Shaping a minibinder against a CopG family regulator

The target is a CopG family transcriptional regulator from Bacillota, possibly a single domain of the full protein. Its binding site is mostly helical, with aromatic and aliphatic side chains bordered by a stretch rich in lysine and asparagine.

Target sequence: MRFIKPKDKKVQKVNWEISEQTIDLVKAYAEYTDYSETEVVEFFLRYIREDKDFHTWATKKRNNKKLLKLLELQDNELGETTVE

The binder has 93 residues and meets this site with two helices and the loop between them.

Starting binder sequence: NNSITQAELERESAEVRAQAEVGNQQMLRDLRADLDRILDSFPPEDGGMTEDEDKELERLIQQAIVKFLATWFTINIAAAVAIGELKARFASN

Predicted starting complex, target first:
């Protein structure tokens, strides 16, 4: 299903309850690498998403719809291939 | 204090990076194990799941991923620090 794009993307940080210590690590790594905090979090998610063994497991696992959506492991352009 | 050669810097830096990648891959295996357990503990998502179960599944998935965010950054920061110390020992020649 494709729908309007409200600013749900920016509220993702509201959906994640992250400790101050973890946020401080993200900030430190962003400063070390000269990337934004957003880019650093996306780099971590990309590391997971692009790992071949993880990708193979995730796409075949039952009850995987929310996981795949969160990690963008299925192309929304092909949305007709996945339920919901 | 004790300086190191260029060859030692290159070899020891490569070992630090290899060790970090081992840790990163172990973190990813642990994340997969947690997610596997979470996904298996819920009824089928196509009609057998209550609204409360649906929200809880999403929360547990997010929590599992966030749990390893700190671990991943800790590993990579530690590697960067270790390599920086090797570079300082090389530069002290």
């Amino acid at each position: 299903m494709r729908f309007i794009k409200p600013k749900d993307k920016k509220v993702q940080k509201v959906n994640w309850e992250i400790s101050e210590q973890t946020i401080d690590l993200v900030k430190a790594y962003a400063e070390y690498t000269d990337y934004s905090e957003t880019e650093v979090v996306e780099f971590f998610l990309r590391y997971i998403r692009e790992d071949k063994d993880f990708h193979t497991w995730a796409t075949k696992k039952r009850n995987n719809k929310k996981l795949l959506k969160l990690l963008e492991l299925q192309d929304n352009e092909l949305g007709e291939t996945t339920v919901e | 204090n004790n300086s190191i050669t260029q060859a030692e810097l290159e070899r020891e830096s490569a070992e630090v990076r290899a060790q970090a990648e081992v840790g990163n891959q172990q973190m990813l295996r642990d994340l997969r194990a947690d997610l596997d357990r979470i996904l298996d503990s819920f009824p089928p998502e196509d009609g057998g799941m209550t609204e409360d179960e649906d929200k809880e599944l999403e929360r547990l998935i997010q929590q599992a991923i966030v749990k390893f965010l700190a671990t991943w950054f800790t590993i990579n920061i530690a590697a960067a620090v270790a390599i920086g110390e090797l570079k300082a020992r090389f530069a002290s020649n």

All structures and effects described here are computed predictions, and none has been checked in the laboratory. Each mutant carries one mutation in the incumbent, the best binder design so far, and is compared with it.

What happens with V66->L, where the binder's second helix rests against target W16 and I18? Predicted binding is essentially unchanged, and the starting design remains the incumbent. Leucine reaches the same residues as valine, so its extra carbon seems to add little. Elsewhere, binder R32 gains a hydrogen bond to the backbone of target D53, without evident benefit.

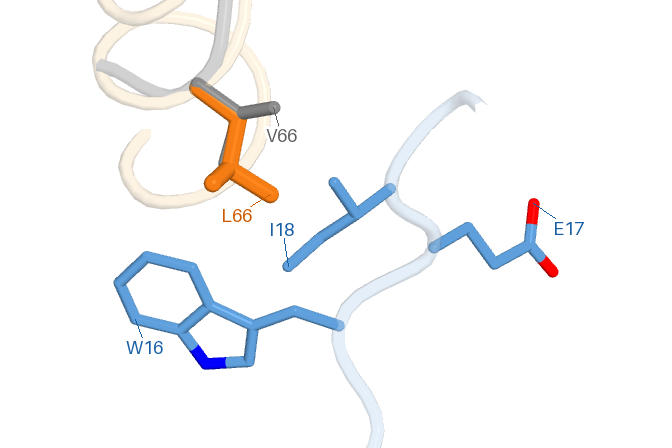
V66->L is shown near target W16 and I18, with the old side chain in gray, the new one in orange and target residues in blue. Throughout, dashed lines are the polar contacts of just the one model drawn; the text follows the consensus of the predictions, so the two can differ.

Next door, binder I65 lies against target F44 and L70. How does I65->R fare? The predicted effect is strongly negative, and isoleucine stays. The mutant cannot be placed on the target with confidence, so there are no new contacts to interpret. A likely cause is the cost of taking a charged group out of water and pushing it among hydrophobic side chains.

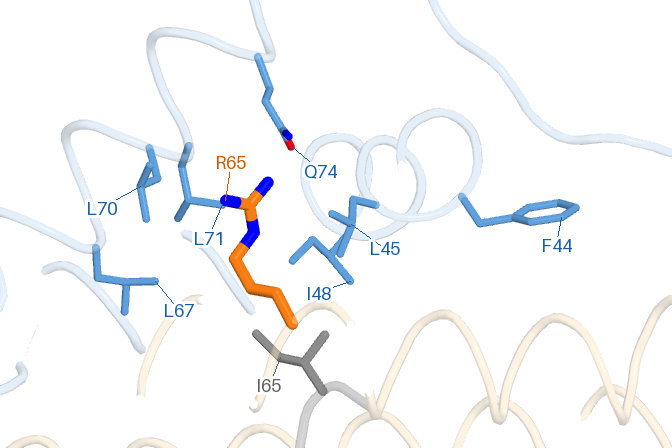
I65->R is shown with target F44, I48, L67, L70 and L71.

In the binder's loop, M49 only grazes target N63. Does M49->V matter? The mutant is predicted to bind about as well as the incumbent and is not kept. Valine makes no lasting contact with the target, suggesting a peripheral position. Binder E58 gains a salt bridge to target K66, while binder E45 stops packing against target K65.

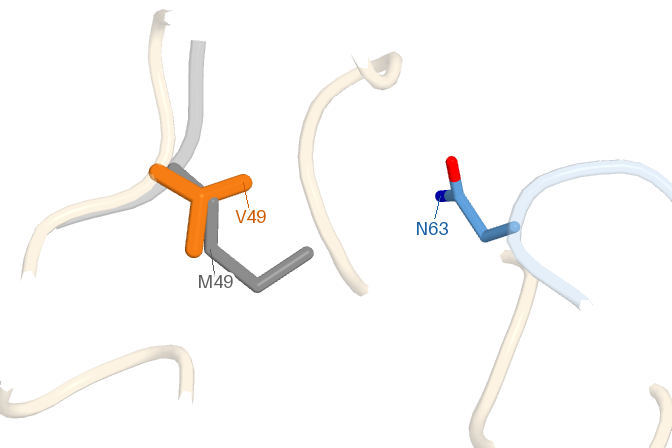
M49->V is shown with target N63.

On the binder's first helix, L39 leans on target K61 and N63 and forms a backbone hydrogen bond to the latter. What does L39->M do? It leaves predicted binding about level, so leucine remains. The flexible methionine keeps those contacts and also reaches target N64 and L67, while binder I65 picks up target W16. Touching more residues does not by itself make a better design.

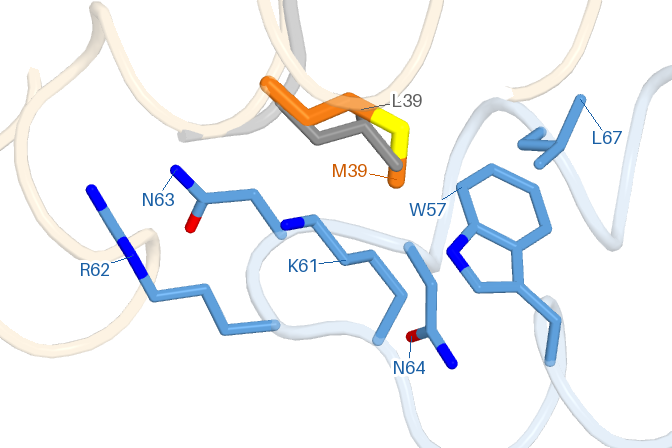
L39->M is shown among target K61, N63, N64 and L67.

Far along the second helix, binder I77 touches target L25 and Y29. What follows from I77->F? This mutant is predicted to bind more tightly and becomes the incumbent. Phenylalanine retains those partners and extends to target A28 and Y32, although binder M27 loses contact with target F44. The broad ring probably covers this tyrosine-lined helix face better than a compact, branched side chain does.

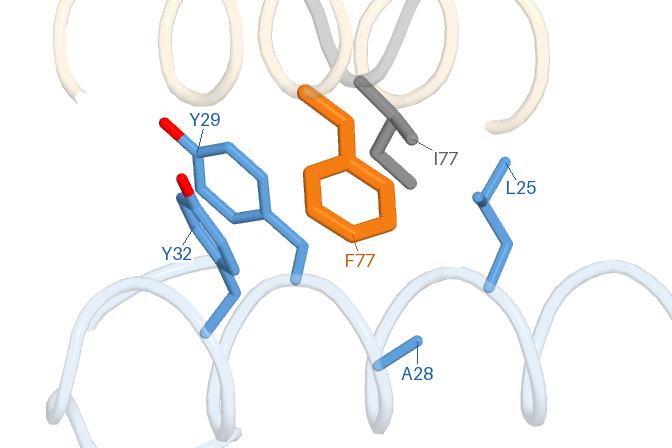
I77->F is shown beside target L25, A28, Y29 and Y32.

With F77 in the binder, what about M49->I, at the loop residue that skims target N63? The predicted effect is neutral, and methionine stays. Like valine, isoleucine finds no steady partner. Binder E45 loses a hydrogen bond to the backbone of target N64, and binder L69 loses contact with target T22, with no apparent penalty.

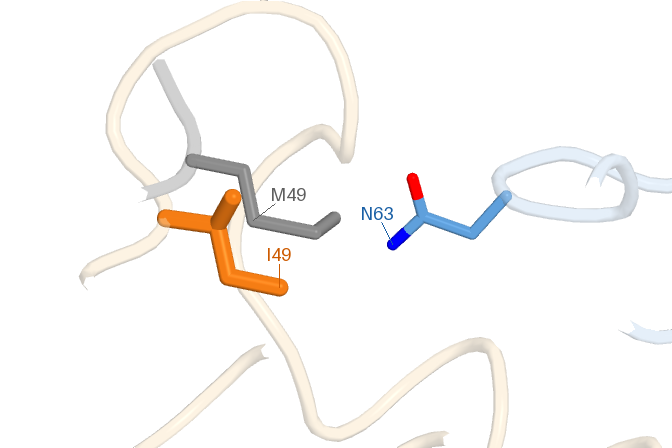
M49->I is shown with target N63.

Binder F73, on the second helix, contacts target L25, V26, Y29, V40 and F44. Which way does F73->L move things? It is predicted to improve binding and is carried forward alongside F77. Leucine keeps target L25, V26 and Y29 but gives up V40 and F44. Meanwhile, binder M27 regains target F44, and binder I65 loses target L70. The smaller side chain may let the helices settle more comfortably, though the contacts alone do not explain the gain.

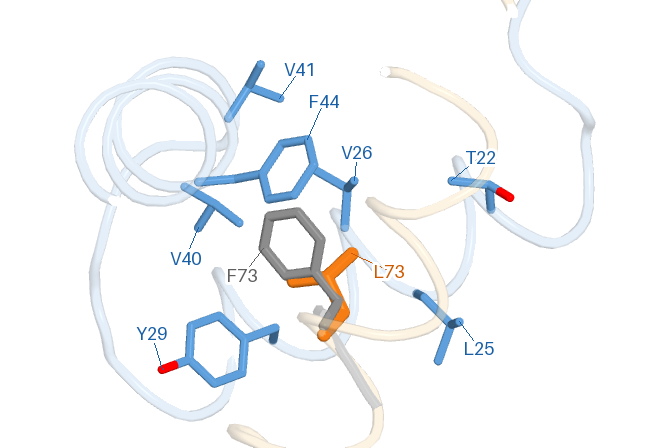
F73->L is shown among target L25, V26, Y29, V40 and F44.

One turn back, binder A70 sits against target T22. How does the interface respond to A70->L? The modelled complex is about as stable as before, so alanine is retained. Leucine adds target Q21, while binder F77 gains contact with target L25 and binder N76 loses target Y29. The leucine's partners are fairly polar, which may limit the reward for added hydrophobic bulk.

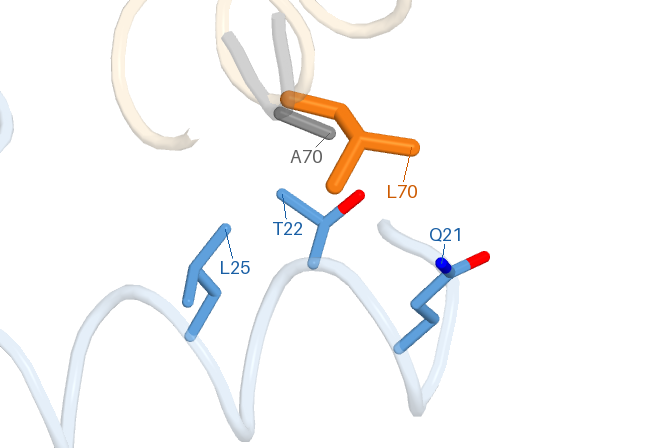
A70->L is shown near target Q21, T22 and L25.

Also on the second helix, binder F68 makes only glancing contact with target F44. What is the effect of F68->A? The mutation is predicted to stabilize the complex, and it joins L73 and F77 in the incumbent. Alanine now nestles against target F44, although binder Q62 loses contact with target L70. Since the smaller residue makes the firmer contact, the old ring may have been hindering a close approach.

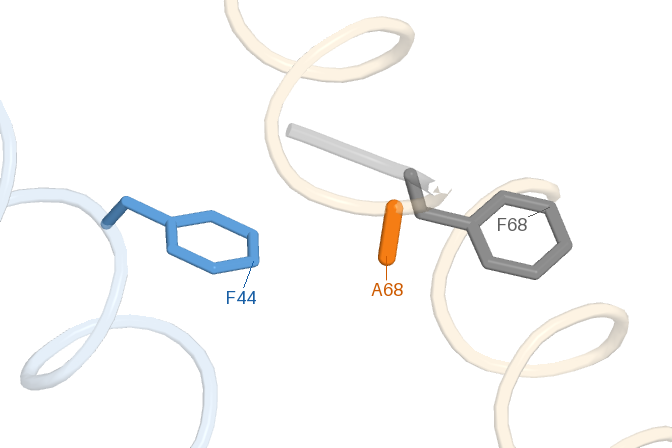
F68->A is shown beside target F44.

In this incumbent, binder A70 just brushes target T22 and L25. What does an aromatic ring, A70->F, bring? Predicted affinity hardly moves, and the mutation is set aside. Phenylalanine lies against target Q21, T22 and L25, and binder F77 also gains contact with that leucine. As with A70->L, there seems to be room for bulk but little need for it.

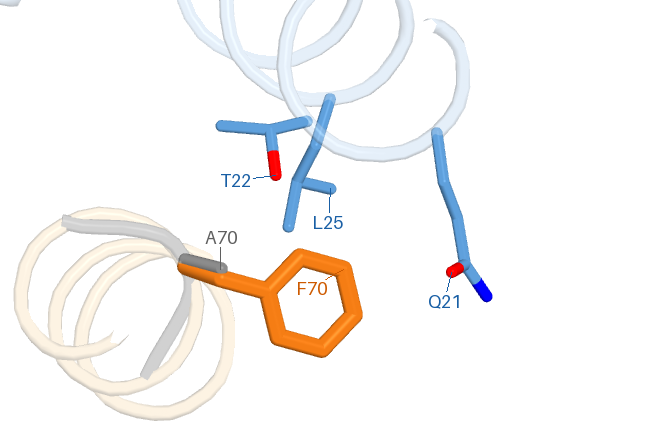
A70->F is shown near target Q21, T22 and L25.

Near the end of the first helix, binder D40 forms a salt bridge with target K61. How does D40->Y compare? It is predicted to bind much like the incumbent, which keeps its aspartate. The salt bridge disappears, and a backbone hydrogen bond to target R62 appears. The charge pair may be worth little because water competes for both partners.

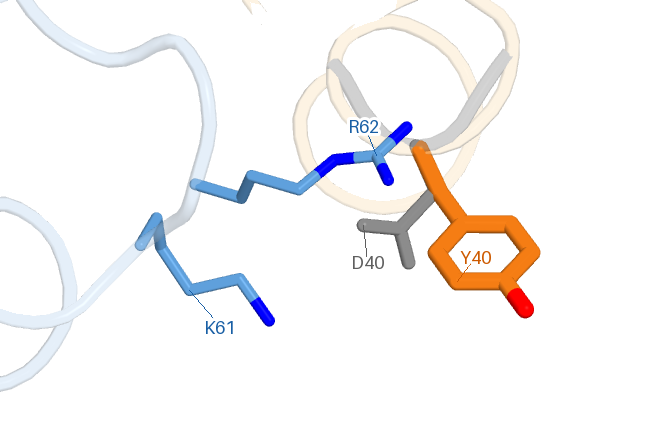
D40->Y is shown with target K61 and R62.

Binder E45, in the loop, rests against target N63 and K65, makes a backbone hydrogen bond to N63, and bonds to the target backbone at N64 and K65. What comes of E45->P? The predicted effect is negligible, and glutamate stays. Proline retains only a faint contact with target N63. At target K66, binder E58 gains a salt bridge as binder L57 loses its packing. Either the new charge pair compensates, or the loop's contacts contribute less than they appear to.

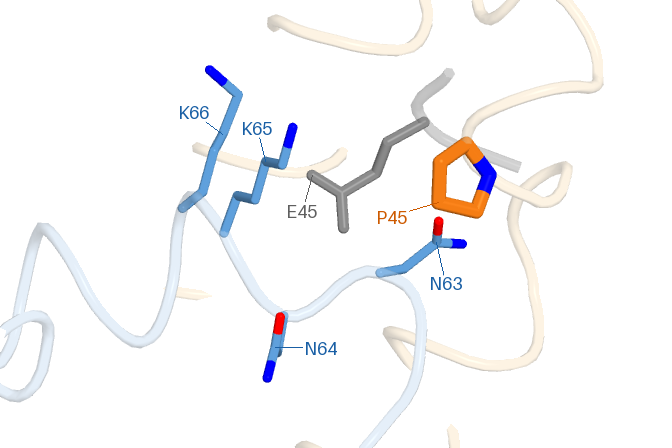
E45->P is shown alongside target N63, N64, K65 and K66.

On the first helix, binder R32 lies across target F54 and W57. Does R32->I shift the balance? No real change in binding is predicted, so the incumbent stands. Isoleucine meets the same rings, suggesting that arginine serves here mainly through its hydrocarbon stem. Target W57 also gains a hydrogen bond from binder D36 and packing from binder L39, while binder E45 loses its bond to the backbone of target N64.

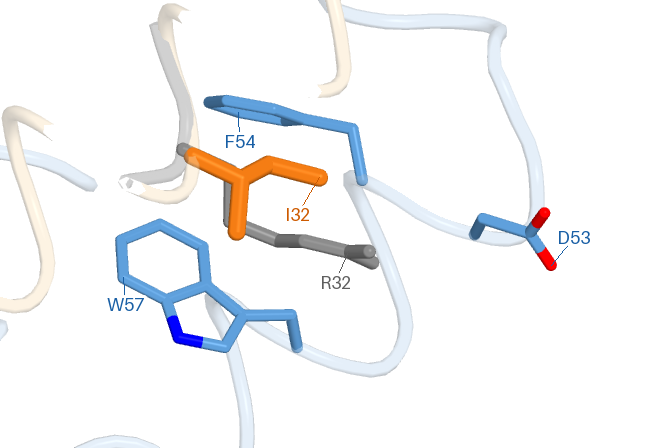
R32->I is shown with target D53, F54 and W57.

Binder L69, on the second helix, touches target T22 and F44. What results from L69->E? The mutant is predicted to bind more weakly and is dropped. Glutamate still reaches those residues and adds target V41. Binder W72 gains target Y47, but binder I65 loses target F44. The likely cost is a carboxylate held against a largely nonpolar surface with no positive partner.

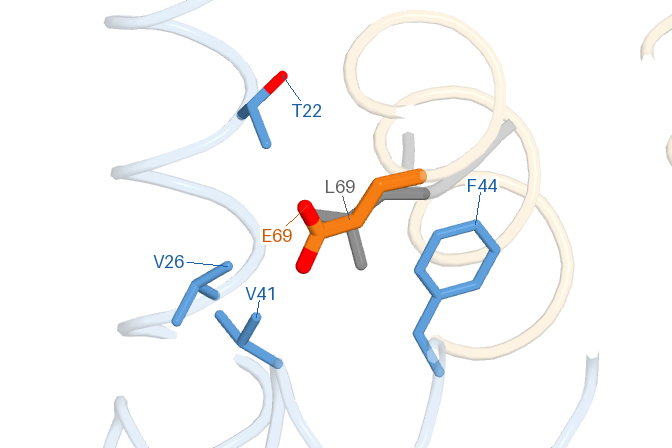
L69->E is shown among target T22, V26, V41 and F44.

What about A70->V, at the binder alanine that lightly touches target T22 and L25? Its predicted effect is neutral, and alanine remains. Valine sits more firmly against target T22, but, together with leucine and phenylalanine, it suggests a position that is indifferent to the size of a nonpolar side chain.

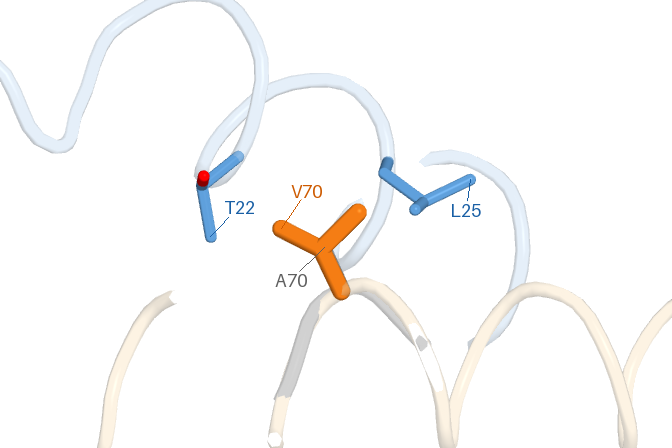
A70->V is shown near target T22 and L25.

Binder L28, on the first helix, fits against target Y47, I48 and D51. How does the shorter side chain of L28->V fare? Computed binding stays about the same, and leucine is kept. Valine trades target I48 for F54, and binder Q25 loses its hydrogen bond to target D51. Binder M27 now reaches target I48, perhaps covering what valine leaves open.

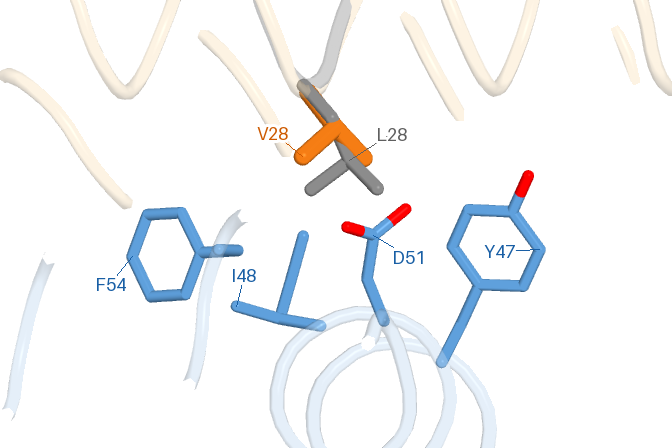
L28->V is shown among target Y47, I48, D51 and F54.

Binder L39 still packs against target K61 and N63, with a backbone hydrogen bond to the latter. What if it becomes small and polar, through L39->S? The mutation is predicted neither to improve nor to impair binding, and it is not adopted. Serine hydrogen-bonds to target K61 and makes backbone bonds to target R62 and N63. Elsewhere, the binder gains hydrogen bonds to target W57 and the K66 backbone, plus packing on target Y47. It loses some packing on target F54 and L67, and the salt bridge from its own D40. With methionine also tolerated, the shared backbone bond may matter more here than the side chain.

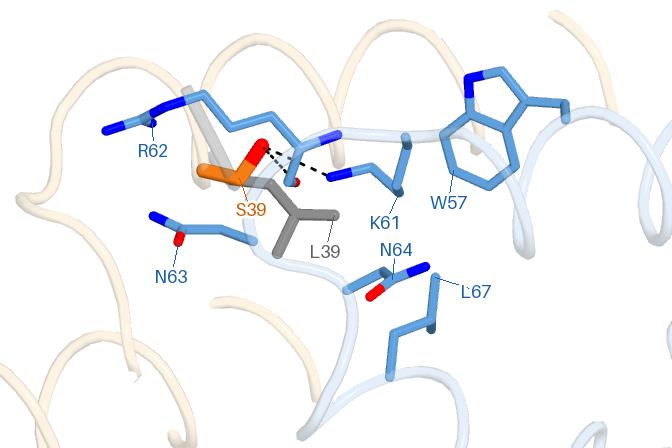
L39->S is shown with target W57, K61, R62 and N63.

The best design overall combines I77->F, F73->L and F68->A. It is predicted to bind far more tightly than the starting design, and its interface is modelled with confidence.

Final binder sequence: NNSITQAELERESAEVRAQAEVGNQQMLRDLRADLDRILDSFPPEDGGMTEDEDKELERLIQQAIVKALATWLTINFAAAVAIGELKARFASN

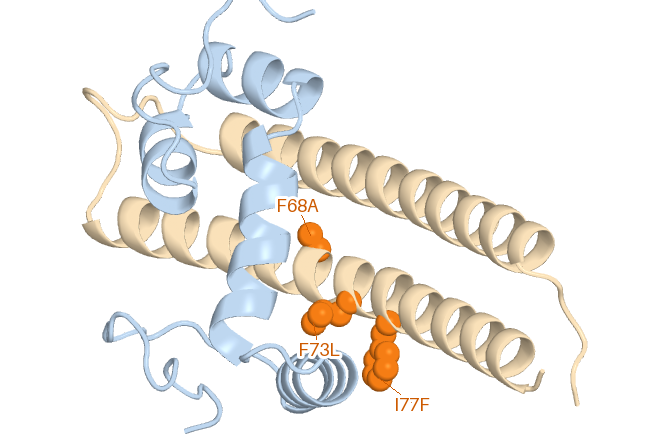
The whole final complex is shown with the target in pale blue, the binder in pale orange and the side chains that differ from the start as orange spheres.

For this target, the predictions favor a hydrophobic face on the binder's second helix, with side chains sized to their places. That means an aromatic ring at binder position 77 against target A28, Y29 and Y32, leucine rather than phenylalanine at 73 against target L25, V26 and Y29, and a small residue at 68 beside target F44. Binder I65 and L69 also meet target F44 and are best kept nonpolar: arginine at 65 is predicted to impair binding severely, and glutamate at 69 plainly.

In the modelled complex, binder M27, L28, L31, R32 and L35 on the first helix cover the target surface around Y47, I48, F54 and W57, and the aliphatic replacements tried at 28 and 32 are tolerated. The end of that helix and the loop supply largely polar contacts to the target from K61 to K65. The mutations tried at binder positions 39, 40, 45 and 49 make little predicted difference, as does extra bulk at 66 or 70. The predictions therefore favor fitting the second helix closely to the target's aromatic residues, keeping charge away from target F44, and not enlarging a side chain merely to add contacts.